User: The target is a predicted Fe-Mo cluster-binding protein of the NifX family, from Bacillota.

Target sequence: MRVGFASTDGIVINEHFGHAKYWEIYDIGTELSLVETRMVRAGCNCHDPSLFEEMLNVLSDCKALFVSKIGKEAAQFVAQKGIRIFEAAGDIEEIGRVIIEQEILDEVT

Starting binder: SSLAEVRALKRELRELLERFKAAESEEEAERIYLEYLAVAREMFEILDRMIEEAKTPEEREKAKRWLQIEMQRVPDSVERMEEADELRRRLQ

Folding the sequences together gives this model.
Amino acid sequence: MRVGFASTDGIVINEHFGHAKYWEIYDIGTELSLVETRMVRAGCNCHDPSLFEEMLNVLSDCKALFVSKIGKEAAQFVAQKGIRIFEAAGDIEEIGRVIIEQEILDEVT
Amino acid sequence: SSLAEVRALKRELRELLERFKAAESEEEAERIYLEYLAVAREMFEILDRMIEEAKTPEEREKAKRWLQIEMQRVPDSVERMEEADELRRRLQ
Repeated sequence: MRVGFASTDGIVINEHFGHAKYWEIYDIGTELSLVETRMVRAGCNCHDPSLFEEMLNVLSDCKALFVSKIGKEAAQFVAQKGIRIFEAAGDIEEIGRVIIEQEILDEVT
Repeated sequence: SSLAEVRALKRELRELLERFKAAESEEEAERIYLEYLAVAREMFEILDRMIEEAKTPEEREKAKRWLQIEMQRVPDSVERMEEADELRRRLQ
């Protein structure tokens, strides 16, 4: 399962969805594996729907996204694309281990 | 490995940024800033070596993209340090 973490430094989840310029892409299975870092265009104004569309095109292979914060409208937009959205903050690798241990993303159709 | 080295340096860069925000003087902040730039340069040198040592065109392009991204991320972090420095001056 592929997931994205919004991060200014590649170490912690610390960005609001609308300001998230850099995304750490991981494959989660029995282990957490870094795939790559992706950059998206992000503005200071998180209310621009065309920016959300562009951002999600870059992240379209992700089943889940993790951000420090997301507004209600943006969360609905992400969910309409079939992507799960989570609010979390802290070390990406620690949170990734919790995701695996607690089977948070193991719900399949 | 080069991936592990880059990640270790990124953790160090984060620690330096947090220390910069917590600095109590302009002299301390400047020392931390210069250390930040030195660590960032070391990270860029490792990424550049990964490009040079890539064994396939695919590996080379992946390393190039990663270097390009980190070369944009460092200036963004510098901007955050400038904001913190300005706030510190206003509170003094």

All structures and outcomes here are computed, and none is confirmed by experiment.

What do p.Ile46Val and p.Arg73Gln do to the binder?

Model: This mutant underperforms badly in silico, with no reliable docking. Ile46 in helix 2 has no stable target contact, but Arg73 in helix 3 lies against target Thr8, Asp9 and Tyr22 and pairs with Glu24. Shorter, neutral glutamine may not replace it, though valine could also disturb the fold.

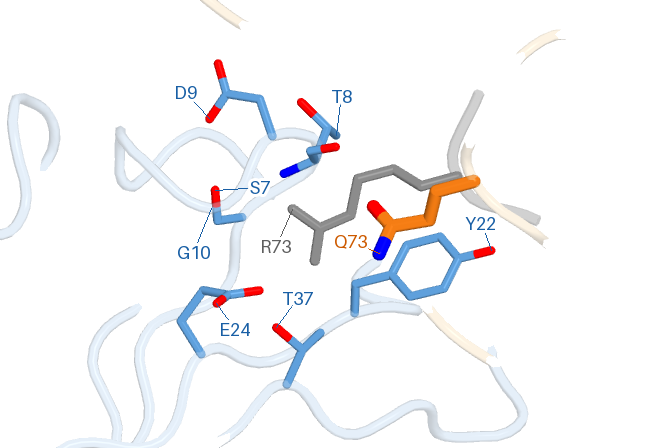
p.Arg73Gln near target Asp9, Tyr22 and Glu24, with old side chains gray, new ones orange and target residues blue. The close-ups each come from a single predicted structure, whose polar contacts are dashed; the text counts only contacts that most of the models share.

User: What about p.Arg14His with p.Arg73Lys?

Model: The pair is predicted to bind better and becomes the incumbent. In helix 1, His14 trades arginine's salt bridge to target Asp9 for a hydrogen bond, still touching that loop. Lys73 keeps only the packing on target Tyr22, while binder Lys10 gains bonds to target Glu24 and Thr37. Neither mutation can be credited separately.

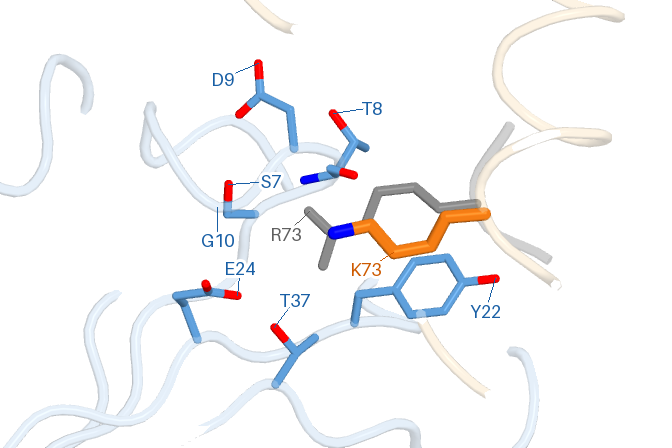
p.Arg73Lys beside target Tyr22 and Glu24.

User: And p.Lys10Phe, p.Lys73Ala and p.Arg80Ser?

Model: The calculation strongly disfavors them and finds no convincing complex. Phenylalanine cannot make Lys10's polar bonds, and alanine offers little surface to target Tyr22. Arg80 only grazes target Thr8, so its loss probably matters less.

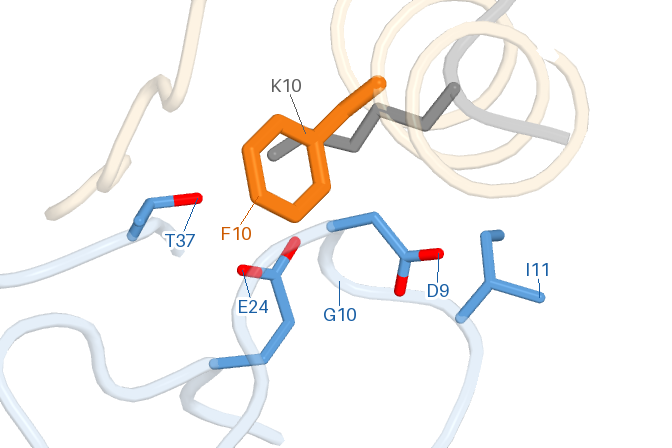
p.Lys10Phe near target Ile11, Glu24 and Thr37.

User: How do p.Arg11Ile, p.Ile69Leu and p.Glu70Asp fare?

Model: They are predicted to be very harmful, leaving the binder's placement uncertain. Losing Arg11's salt bridges to target Asp91 and Glu93 is a plausible cause. In helix 3, the mutations also reshape Ile69's contact with the target's strands and shorten Glu70, which hydrogen-bonds to target Thr37.

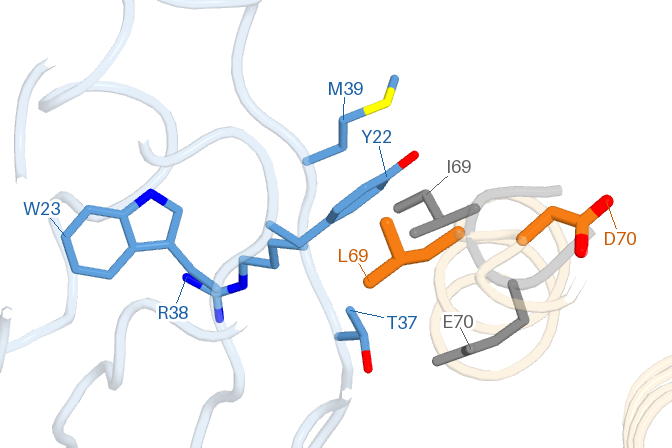
p.Ile69Leu and p.Glu70Asp facing target Tyr22 and Thr37.

User: What follows from p.Leu3Tyr, p.Lys73Tyr and p.Asp76Leu?

Model: The complex is predicted to be greatly destabilized, with no dependable arrangement. Leucine cannot reproduce Asp76's salt bridge to target Lys21 or hydrogen bond to Tyr22, and a ring at 73 may crowd that tyrosine. Leu3 merely brushes the target.

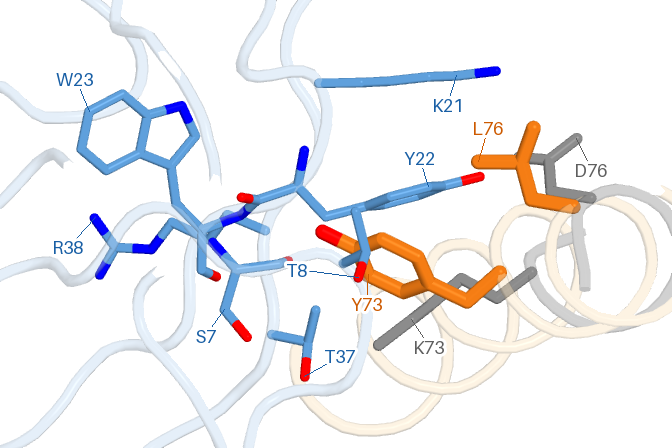
p.Lys73Tyr and p.Asp76Leu near target Lys21 and Tyr22.

User: Suppose we combine p.Lys10Phe, p.Arg11Thr and p.Lys62Ser?

Model: That mutant is strongly disfavored and cannot be placed with confidence. Helix 1 gives up two positive charges paired with target Glu24, Asp91 and Glu93, which likely outweighs shortening Lys62, a helix 3 residue resting on target Glu36.

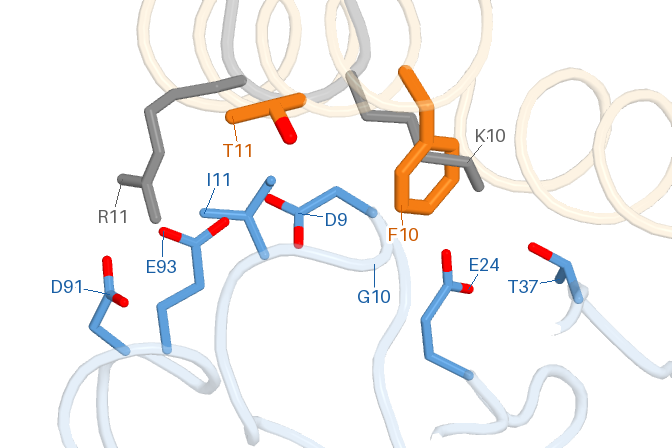
p.Lys10Phe and p.Arg11Thr near target Glu24, Asp91 and Glu93.

User: What of p.Arg7Asn and p.Lys62Asp?

Model: Predicted binding is far worse, with no trustworthy docking. Asparagine lacks the charge for Arg7's salt bridge from helix 1 to target Glu93, and Asp62 could repel target Glu36.

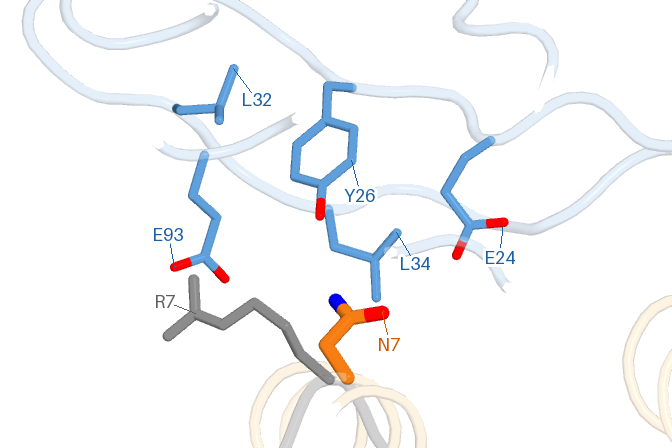
p.Arg7Asn near target Tyr26 and Glu93.

User: And p.Leu3Ala, p.Arg7Glu and p.Lys73Glu?

Model: These underperform by a wide margin in silico, and no clear binding mode emerges. Leu3 is peripheral, so the charge reversals are likelier culprits, putting acids near target Glu93 and the acidic surroundings of Tyr22.

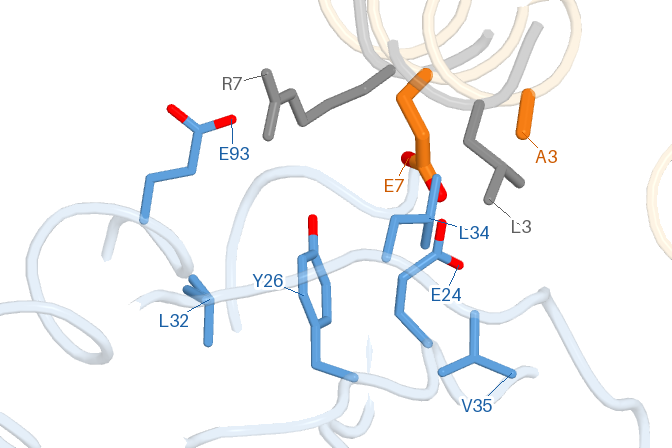
p.Arg7Glu and p.Leu3Ala near target Leu34, Val35 and Glu93.

User: How does p.Arg7Phe with p.Lys62Glu compare?

Model: It is predicted to bind worse, though it still docks. Phe7 only skims the target, without the Glu93 salt bridge, and Glu62 holds no lasting contact. Binder Lys73 takes over target Glu24 from Lys10, which also loses Thr37, and binder Trp66 leaves target Val35. Reduced charge complementarity may explain the decline.

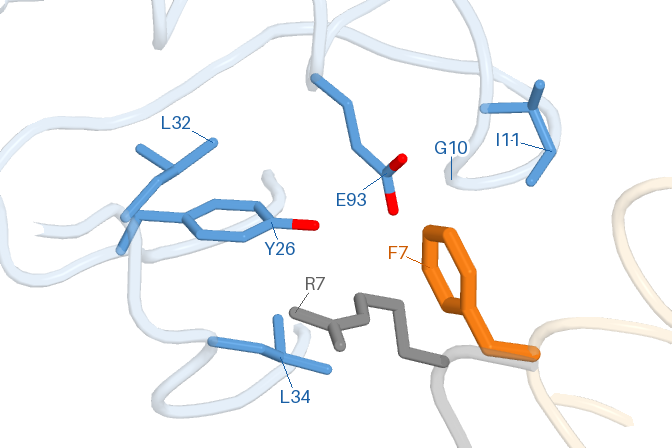
p.Arg7Phe near target Ile11, Tyr26 and Glu93.

User: What happens with p.Lys73Asp and p.Asp76Glu?

Model: The calculation heavily disfavors them, yielding no credible complex. Aspartate replaces the long chain lying on target Tyr22 with a short acid near Asp9. Glu76 keeps its charge, but its extra length could misalign the bonds to target Lys21 and Tyr22.

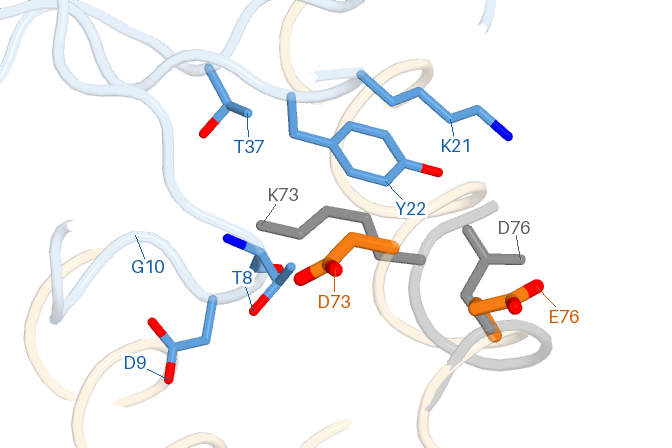
p.Lys73Asp and p.Asp76Glu near target Asp9, Lys21 and Tyr22.

User: And p.Glu70Ser plus p.Lys73Trp?

Model: Together they are predicted to be severely harmful, and the docking is unreliable. Serine removes a possible repulsion from target Glu24 but may not reach Thr37, while tryptophan may be too bulky beside target Tyr22.

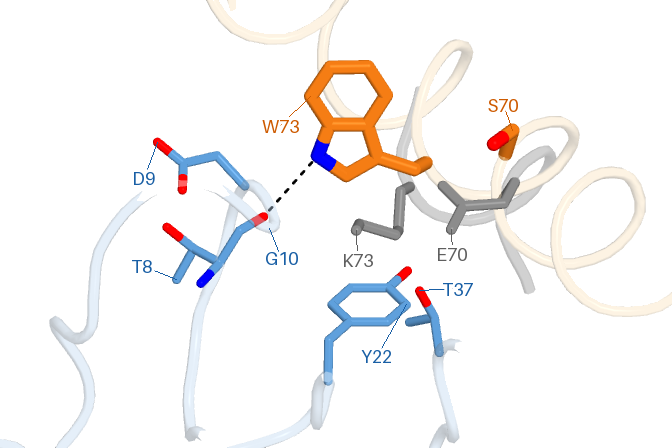
p.Lys73Trp and p.Glu70Ser near target Tyr22 and Thr37.

User: What do p.Lys10Arg and p.Gln72Leu do?

Model: They are predicted to destabilize the complex sharply, leaving its geometry unresolved. The old contacts offer no clear reason: arginine keeps the charge that pairs with target Glu24, and leucine should suit target Met39, which Gln72 touches from helix 3.

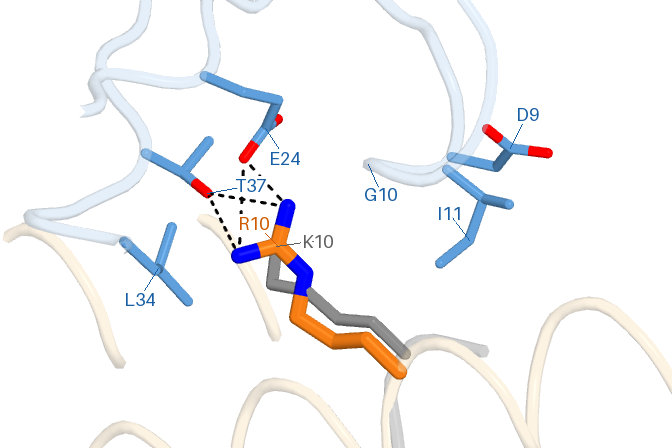
p.Lys10Arg near target Ile11, Glu24 and Thr37.

User: How about p.Val6Ala, p.Arg11Asn and p.Ile69Asn?

Model: This mutant greatly underperforms the incumbent in silico, with no settled placement. Asn11 forfeits both salt bridges, and polar Asn69 probably suits the surface around target Tyr22 and Met39 less than isoleucine does. Val6 hardly reaches target Leu34.

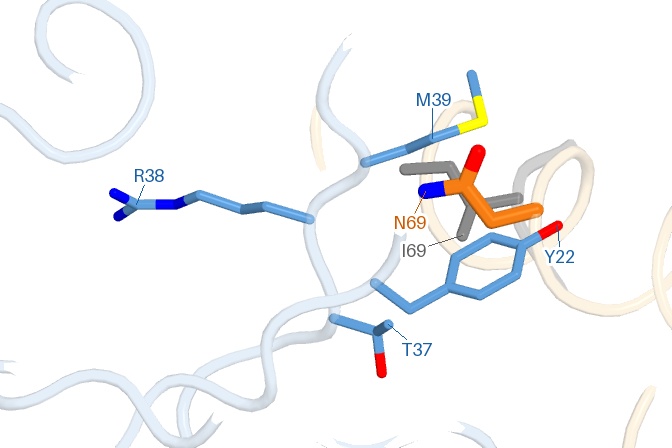
p.Ile69Asn facing target Tyr22, Thr37, Arg38 and Met39.

User: And p.Ile69Thr, p.Gln72Leu and p.Arg80Asn?

Model: They are predicted to be harmless, about level with the incumbent, which stays. Thr69 keeps target Tyr22 and Thr37 but loses Arg38 and Met39, while Leu72 still rests on Met39. Asn80 loses its faint target contact, and binder Asp76 its hydrogen bond to Tyr22. Since Leu72 is tolerated here, Arg10 looks the likelier problem in the earlier pair.

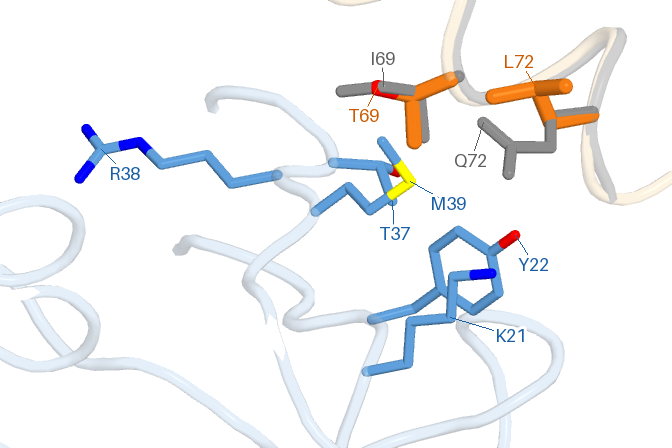
p.Ile69Thr and p.Gln72Leu near target Tyr22, Thr37 and Met39.

User: What about p.Lys62Leu with p.Ile69Leu?

Model: The pair is disfavored by the calculation. Leu69 touches the same target residues as isoleucine, but Leu62 has only slight contact with target Glu36, and binder Asp76 loses its hydrogen bond to Tyr22. The previous mutant lost that bond harmlessly, so removing the charge at 62 or altering the shape at 69 may matter more.

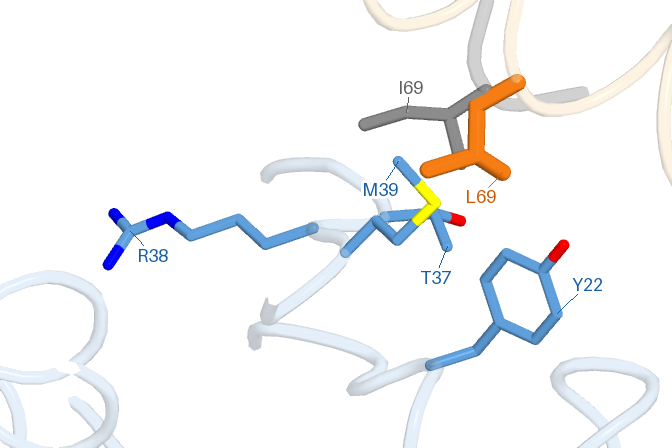
p.Ile69Leu against target Tyr22, Thr37, Arg38 and Met39.

User: And p.Gln72Glu, p.Lys73Met and p.Ser77Gly?

Model: This mutant outperforms the incumbent in silico and replaces it. Glu72 adds a salt bridge to target Lys21 and packing on Tyr22. Met73 spreads over target Thr8, Asp9 and Tyr22, and both new residues hydrogen-bond to Tyr22 through their backbones. Neither serine nor glycine at 77 holds a target contact. Binder Arg7 gains target Gly10, Glu24 and Leu34, while Lys10 releases Glu24 and Thr37, and Lys62 leaves Glu36. Closer seating around Tyr22 may explain the gain, but no mutation is isolated.

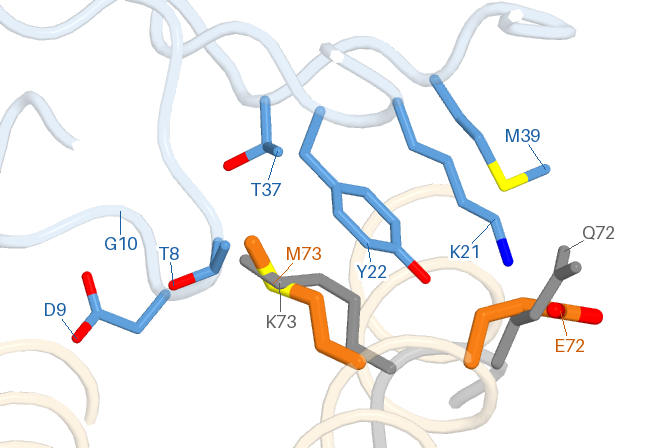
p.Lys73Met and p.Gln72Glu near target Thr8, Asp9, Lys21 and Tyr22.

User: Which design is best overall?

Model: That mutant, which carries p.Arg14His, p.Gln72Glu, p.Arg73Met and p.Ser77Gly relative to the start. It is predicted to bind far better than the starting binder, with a confidently modelled interface.

Final sequence: SSLAEVRALKRELHELLERFKAAESEEEAERIYLEYLAVAREMFEILDRMIEEAKTPEEREKAKRWLQIEMEMVPDGVERMEEADELRRRLQ

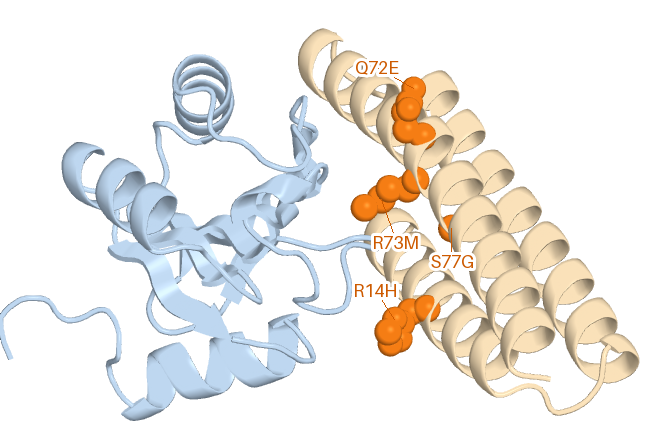
The final complex, with the target pale blue, the binder pale orange and side chains differing from the start as orange spheres.

User: What does this target want from a binder?

Model: On helix 1, the predictions favor Arg7 and Arg11 facing target Glu24, Asp91 and Glu93, with Lys10 and His14 on the loop containing Asp9 and Ile11. On helix 3, they favor surrounding target Tyr22: isoleucine at 69, a long, flexible methionine or lysine at 73, and acids at 72 and 76 to pair with target Lys21. Lys62, bonded to target Val35's backbone, seems worth keeping, while 80 appears dispensable.

Because mutations always come in groups, the warnings are inferences. The predictions argue against removing positive charge at 7, 10, 11 or 62, replacing Asp76, or putting small, acidic or aromatic residues, or glutamine, at 73.